Interviewer: The surface this nanobody covers is a mostly helical patch, rich in arginine and lysine, on a DUF4242 domain-containing protein from unclassified Chloroflexota.

The target is: MPSFLAETYLARPGKARLRSAQRARGAAKKLAEHGTRIRFVRSIYVPNDEICFLVFDAISADAVEDACARAGIRFERVVEAVESPLPTSRTVPTFRHNSPVGERRRR

The starting binder is: QVQLVESGGGLVQSGDSLRLSCTASGRDISDWFLGWYRQAPGKRRELVADIFIRGGTIYADSVKGRFTISRDNTKDTVYLQMNSLKPEDTAVYYCNALDVVTGKDYWGKGTQVTVSS

Backbone model:
Amino acid sequence: MPSFLAETYLARPGKARLRSAQRARGAAKKLAEHGTRIRFVRSIYVPNDEICFLVFDAISADAVEDACARAGIRFERVVEAVESPLPTSRTVPTFRHNSPVGERRRR
Amino acid sequence: QVQLVESGGGLVQSGDSLRLSCTASGRDISDWFLGWYRQAPGKRRELVADIFIRGGTIYADSVKGRFTISRDNTKDTVYLQMNSLKPEDTAVYYCNALDVVTGKDYWGKGTQVTVSS
């Protein structure tokens, strides 16, 4: 499923951030029980902007908007997001993708 | 600890109405998600209706326009008004309450609704 961010404004997040995440999780759980392909993943708070991103995996942005509405969460927008994991000790793609044949290292 | 007690089930005829009630005891459930599910013999338990903390509702397609879920937070009670009942609505109806803080579901013991033609 694609990932989405529900962008919400959240001044002084403390317990309010946790409650928003709990409500988002509950709404997604209920929608999933009704057959909507949706799952709450996590929340990410950006303190300087006072923005909380609620991260979902879902079939559509509409499903995420519905989950937020049922959770009583006002959102500014919902956008699709792609996570780019950092390479580790596992097999990873090459850094360069247009590797010309025959390039020589010279100082 | 929460206990959920359903009431209002019974035997009725096709076309009749019933109102189910479910009252919680032990906890204030004002900020909880509430719902009704049903299970007919030999079938899986299925959603009938949910009501969310801000009053948003979801209904199964088979009951849209006939059933209405509502809640009274001063009484810790959720209702299901069932109109235009059909034999296909025959089932045990279960109350559900979801504590959003813990993620735990609570279930009532169920009330039988039987609709004869």

How do they meet?

Designer: The binder's CDR loops and some framework residues cover target Q22 to H34 and R70 to G72. Numbering is sequential along each chain, not an antibody scheme. Every structure and binding effect here comes from computational prediction, not laboratory measurement. Each design mutates the parent, meaning the best binder so far.

Interviewer: Should I expect F52S, R54K and I58S to boost binding?

Designer: No, expect a large decline. In the parent's CDR2, F52 rests against target K30 and R70, R54 against G72, and I58 against L31, H34 and R70. The variant has no reliable placement, perhaps because two serines remove so much nonpolar surface.

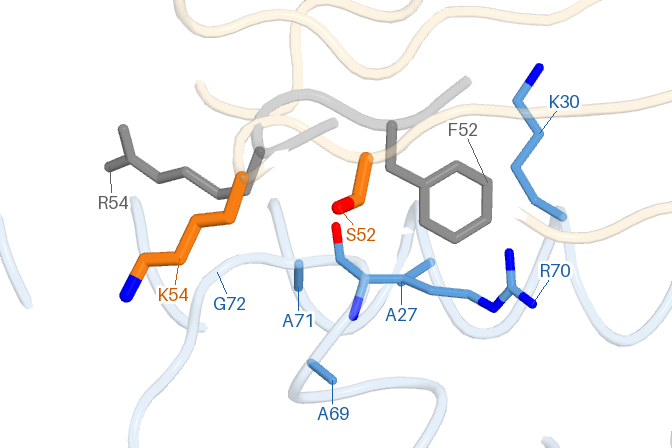
F52S and R54K near target K30, R70 and G72, with old side chains gray, new ones orange and target residues blue. Only one of the repeated predictions is pictured each time, with dashes for its possible hydrogen bonds; the text follows the consensus of the predictions, so the two can differ.

Interviewer: Which binds more tightly, the parent or a design with F52L and L98M?

Designer: The parent, by a wide predicted margin. Its F52 and CDR3 residue L98 both touch target K30. The replacements remain hydrophobic, so shape may matter, but the modelled complex is too uncertain to tell.

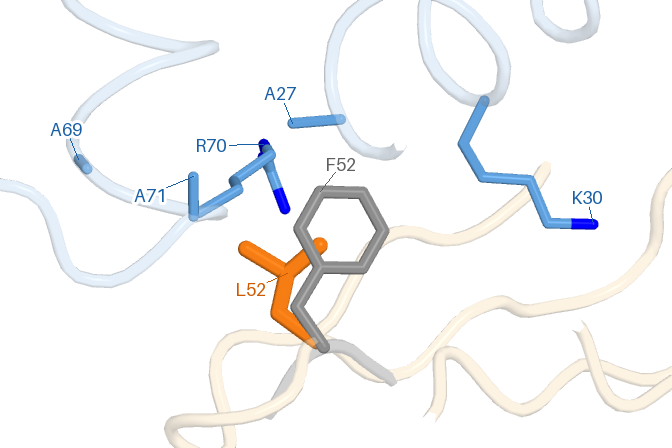
F52L overlaid on the parent's pose, near target A27, K30 and R70.

Interviewer: What happens with N96Y and L98F?

Designer: Predicted binding decreases sharply. In the parent's CDR3, N96 hydrogen-bonds to target K30, while L98 lies against G26 and K30. Two aromatic rings may crowd that spot, though no dependable pose emerges.

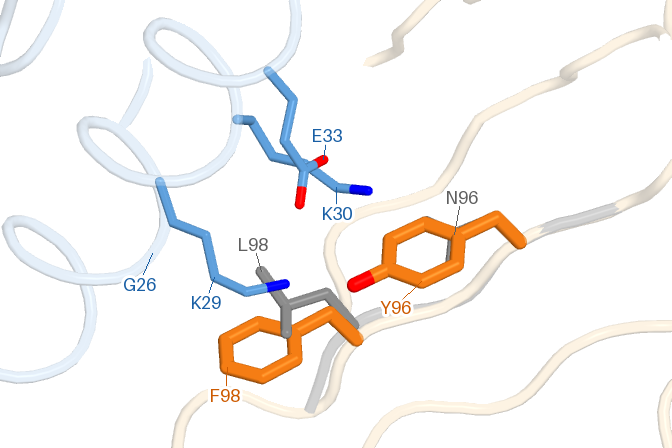
N96Y and L98F overlaid on the parent's pose, near target G26 and K30.

Interviewer: Are I58V, N96T and L98R an improvement or a regression?

Designer: A large predicted regression, with no settled pose. Valine shortens a hydrophobic contact, threonine may not reach target K30, and arginine brings positive charge toward that lysine. Any could contribute.

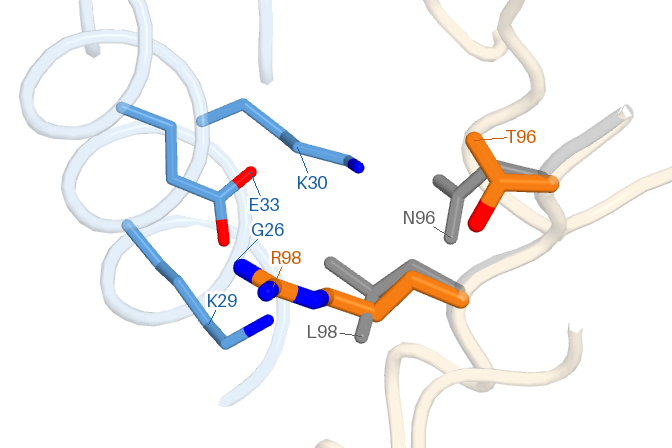
N96T and L98R overlaid on the parent's pose, near target K29 and K30.

Interviewer: Do F33Y, N96Y and G103L push affinity up or down?

Designer: Far down, in the prediction. CDR1's F33 lies on target G26, A27 and K30, while CDR3's G103 grazes target R25 and K29. Each mutation adds bulk, so crowding is plausible, but the binder's placement is uncertain.

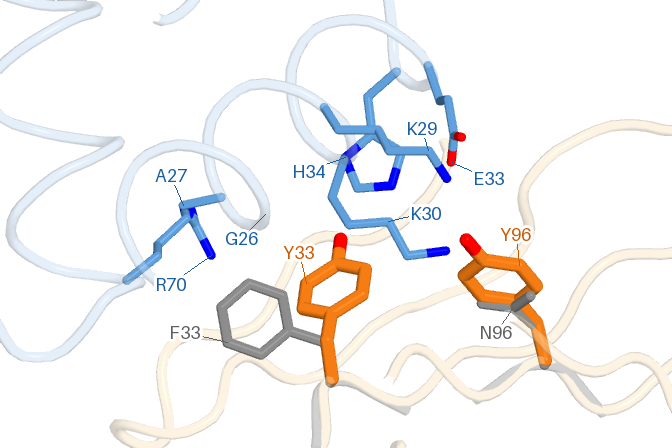
F33Y and N96Y overlaid on the parent's pose, near target G26, A27 and K30.

Interviewer: Should D50E, F52H and I53V strengthen binding?

Designer: No, expect a steep decline. The parent's D50 hydrogen-bonds to target H34, and I53 touches target R23. A longer acid and a more polar ring may disturb CDR2's fit, though there is no trustworthy pose to inspect.

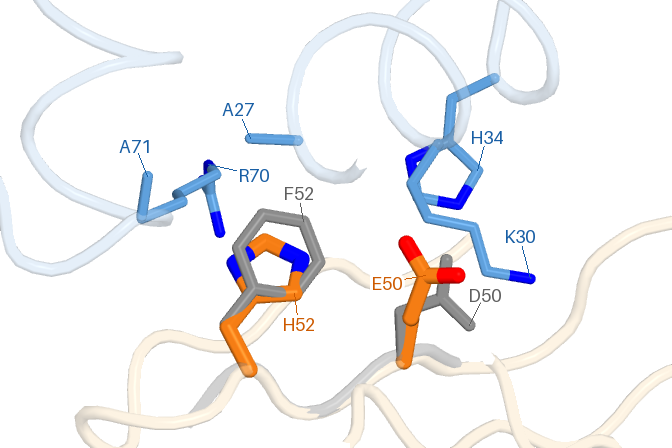
D50E and F52H overlaid on the parent's pose, near target K30, H34 and R70.

Interviewer: Compare I53V, G56S and V100P with the parent. Which binds more tightly?

Designer: The variant is predicted to, and becomes the parent. S56 hydrogen-bonds to target R70, which glycine only brushes, and V53 touches target A71 instead of R23. P100 keeps the backbone hydrogen bond to target R25 and leans on Q22 instead of R23. The added bond and a stiffer CDR3 could both help.

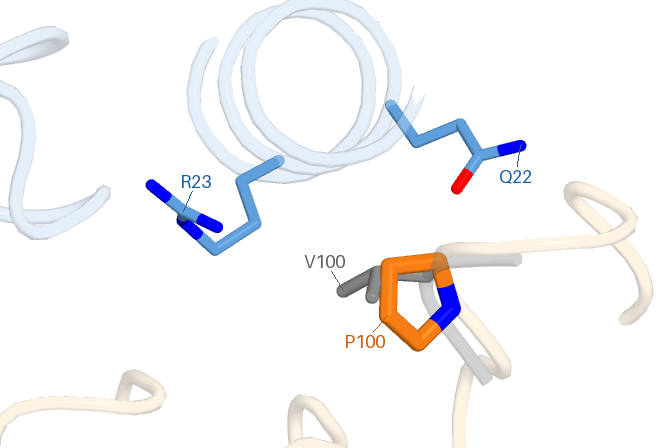
V100P near target Q22 and R23.

Interviewer: What if F33Q and I58V are introduced?

Designer: Modelled binding falls greatly. Q33 hydrogen-bonds to the target backbone at G26 and A27 but loses the ring's packing against R23 and A27. V58 keeps target H34 and loses R70. The new polar contacts apparently cannot replace the lost packing.

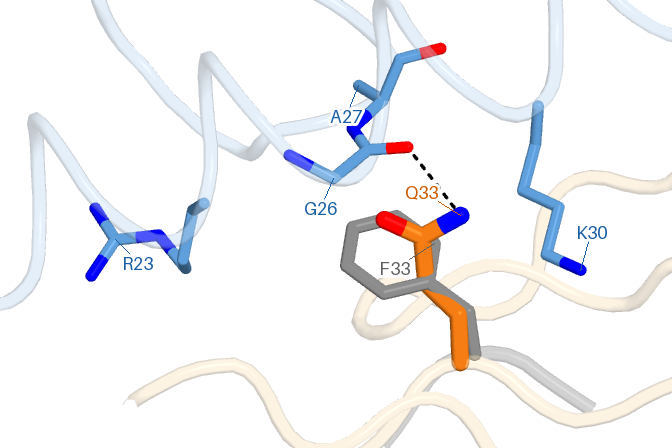
F33Q near target R23, G26, A27 and K30.

Interviewer: Is I58K with V101S a step forward or back?

Designer: Forward, by prediction, and both carry over. K58 lies along target L31 and H34, where isoleucine touches H34 and R70. Its long hydrocarbon stem may suit that surface despite the like charge of target R70. S101 trades packing against target Q22 for a backbone hydrogen bond, and V53 gains contact with target R23. Neither mutation can take sole credit.

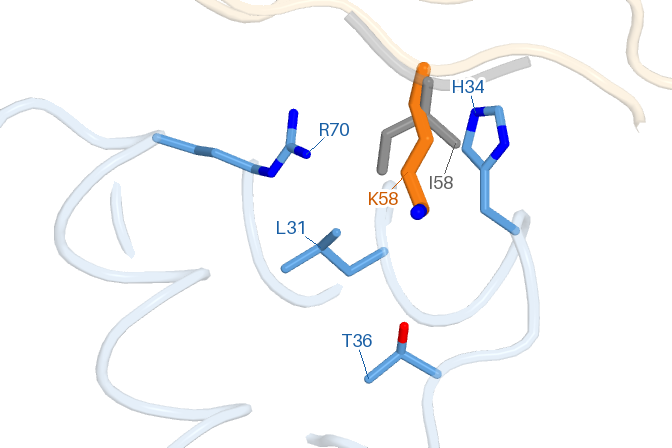
I58K near target L31, H34 and R70.

Interviewer: Which way do F52L, R54G and K58L move affinity?

Designer: Sharply down, as computed. F52 reaches target A27, K30, L31 and R70, whereas L52 keeps only R70. G54 lets go of target G72, and L58 exchanges target L31 for R70. Losing the broad aromatic contact is one plausible cause.

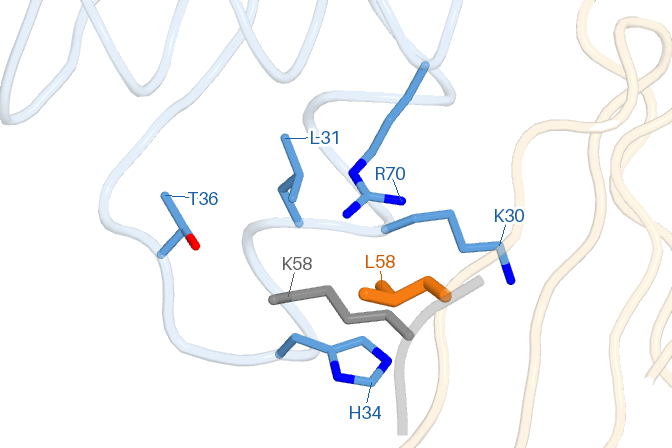
K58L near target L31, H34 and R70.

Interviewer: Should I expect a boost from I29V and G103D?

Designer: Yes, a boost is predicted, and this becomes the parent. D103 rests against target R25 and forms a salt bridge and a backbone hydrogen bond with K29. An acid suits this basic patch. Binder position 29 makes no lasting contact either way, though an indirect contribution remains possible.

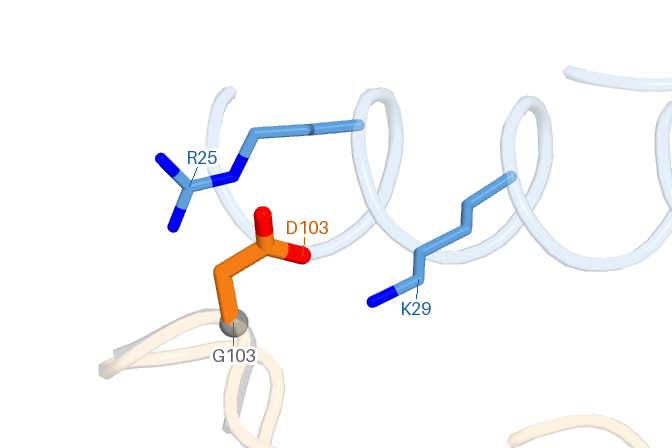
G103D near target R25 and K29.

Interviewer: Which holds more tightly, the parent or L98F with D103N?

Designer: The parent, by far, in the prediction. Neutral N103 loses the salt bridge and backbone bond to target K29. F98 touches more of the helix, but binder D50 loses its salt bridge to target K30. Extra packing seems a poor trade for those charge pairs.

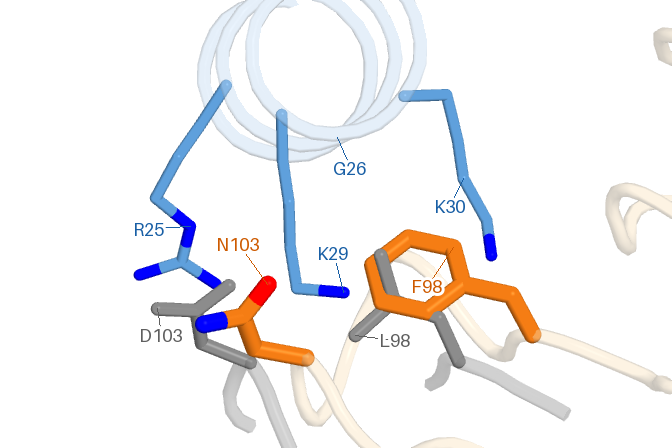
L98F and D103N near target R25, G26, K29 and K30.

Interviewer: What do F33A and P100L do to binding?

Designer: It is expected to drop steeply, and no credible pose appears. Alanine removes the ring covering target G26, A27 and K30, while leucine may loosen the loop beside target Q22 and R25.

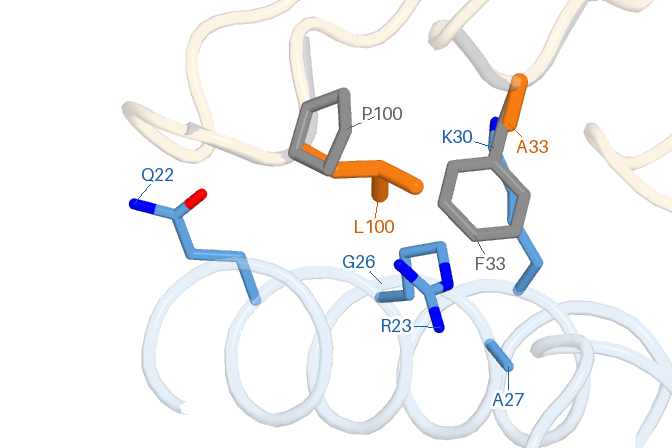
F33A and P100L overlaid on the parent's pose, near target Q22, G26, A27 and K30.

Interviewer: Are F52W and N96Q an improvement or a regression?

Designer: A large computed regression. W52 loses target A27 but keeps K30, L31 and R70, and Q96 still hydrogen-bonds to target K30. So small a change in contacts doesn't explain the drop.

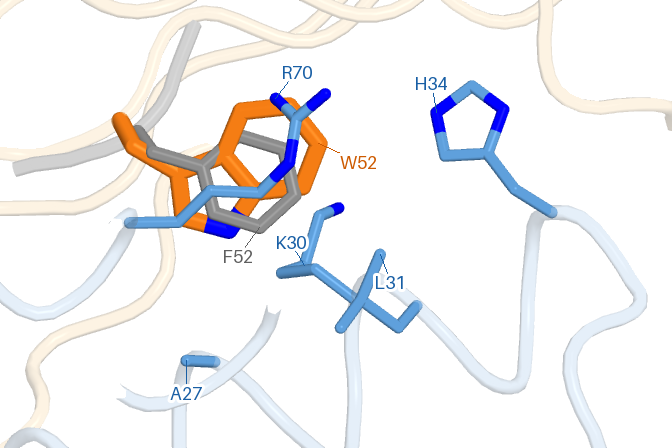
F52W near target A27, K30, L31 and R70.

Interviewer: Do F33I, K58L and D103G raise or lower affinity?

Designer: They lower predicted affinity. I33 misses target A27, and G103 keeps the backbone bond to target K29 without the salt bridge. L58 removes a like charge near target R70, apparently too little compensation. Binder D50, F52 and V53 also lose some packing.

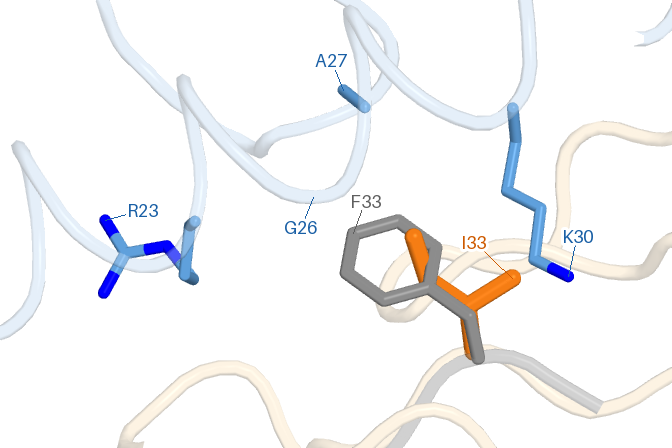
F33I near target G26, A27 and K30.

Interviewer: Would F52L with D103G boost binding?

Designer: No, expect a large decline. The mutations remove the ring spanning both target helices and the acid paired with target K29. Both losses may matter, but the binder cannot be placed reliably.

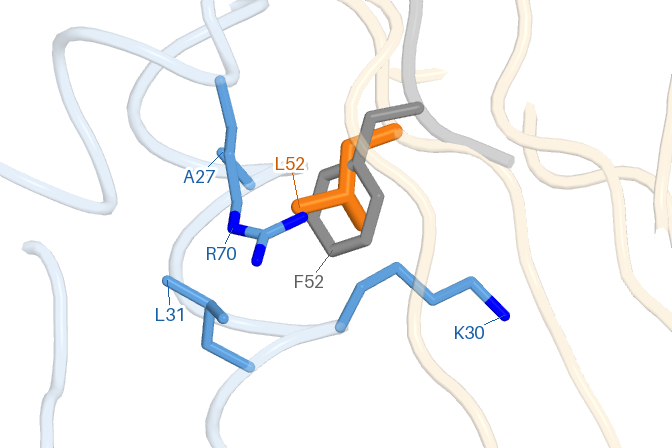
F52L overlaid on the parent's pose, near target A27, K30, L31 and R70.

Interviewer: Between the parent and V53I, S101Y and D103E, which binds better?

Designer: The parent is predicted to, by a lot. I53 keeps the same partners, Y101 spreads over target R19, Q22 and R23, and E103 pairs with target R25 instead of K29. The binder shifts, and P100 loses its hold on target Q22 and R25. The larger side chains may push CDR3 out of position.

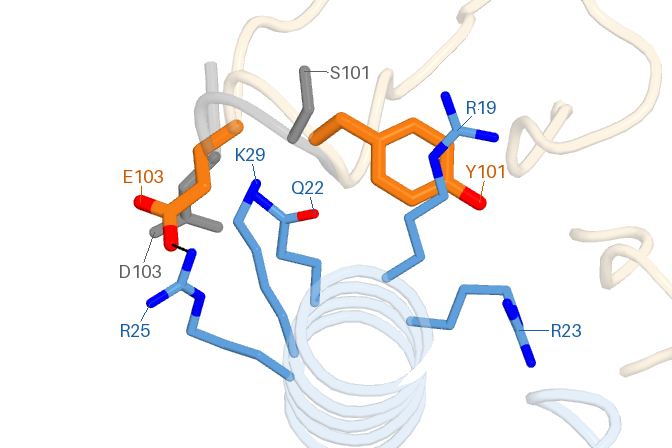
S101Y and D103E near target R19, Q22, R23, R25 and K29.

Interviewer: What happens with D28A, R54G and T102S?

Designer: Predicted binding stays about level, so the parent remains. Binder position 28 has no stable contact, and 102 only skims target R25, before and after. G54 gives up target G72 but sheds a like charge near R23 and bonds backbone to backbone with R70, possibly an even trade. This suggests the earlier loss involving R54G owes more to F52L or K58L.

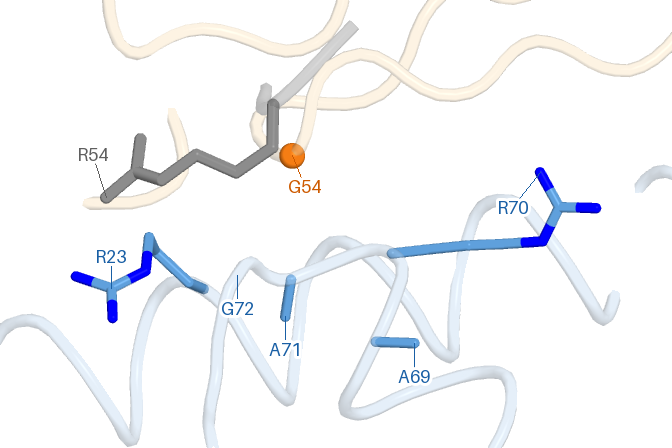
R54G near target R23, R70 and G72.

Interviewer: Are T57R, N96S and D103S a gain or a loss?

Designer: A large predicted loss, with no convincing pose. The parent's T57 makes a backbone hydrogen bond to target R70, where another arginine might be repelled. The serines remove the charge pair with target K29 and may weaken the bond to K30.

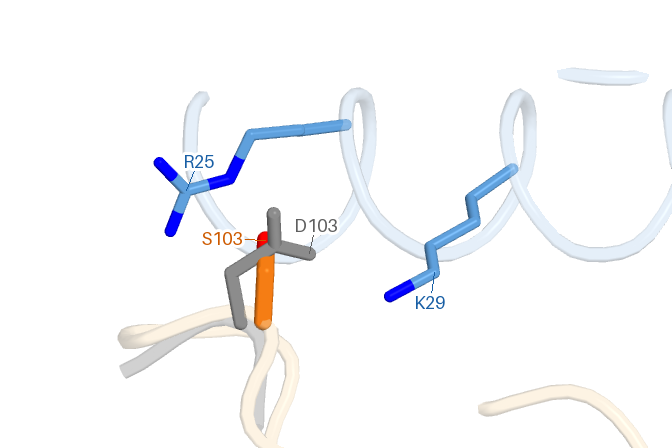
D103S overlaid on the parent's pose, near target R25 and K29.

Interviewer: Which design is best overall?

Designer: The one carrying I29V, I53V, G56S, I58K, V100P, V101S and G103D. It is predicted to bind far better than the start, with a confidently modelled interface.

Its sequence is: QVQLVESGGGLVQSGDSLRLSCTASGRDVSDWFLGWYRQAPGKRRELVADIFVRGSTKYADSVKGRFTISRDNTKDTVYLQMNSLKPEDTAVYYCNALDPSTDKDYWGKGTQVTVSS

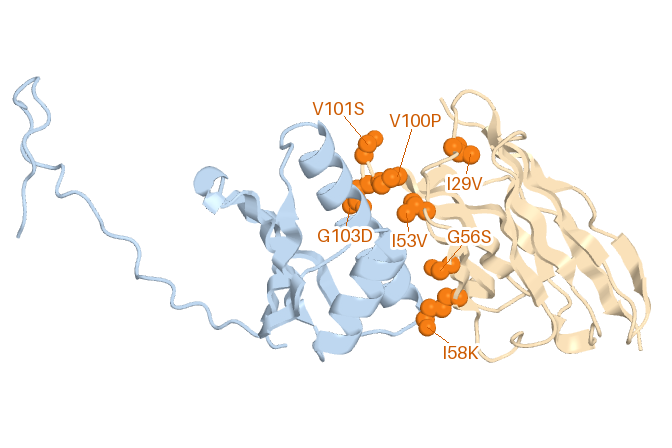
The final complex, with the target pale blue, the binder pale orange and side chains that differ from the start as orange spheres.

Interviewer: What does this target want from a binder?

Designer: The predictions favor surrounding target K30 with the binder's F33, F52 and L98 for packing, and Y37, D50 and N96 as polar partners. They favor aspartates at binder positions 103 and 105 facing target K29, a small hydrogen-bonding side chain at 56 for target R70, and lysine at 58 along target L31 and H34. Compact V53, P100 and S101 complete the binder's edges.

Because the mutations come in groups, these individual preferences are inferences. Still, the predictions argue against replacing either phenylalanine, even with another aromatic, against changing N96 or L98, and against neutralizing or lengthening D103.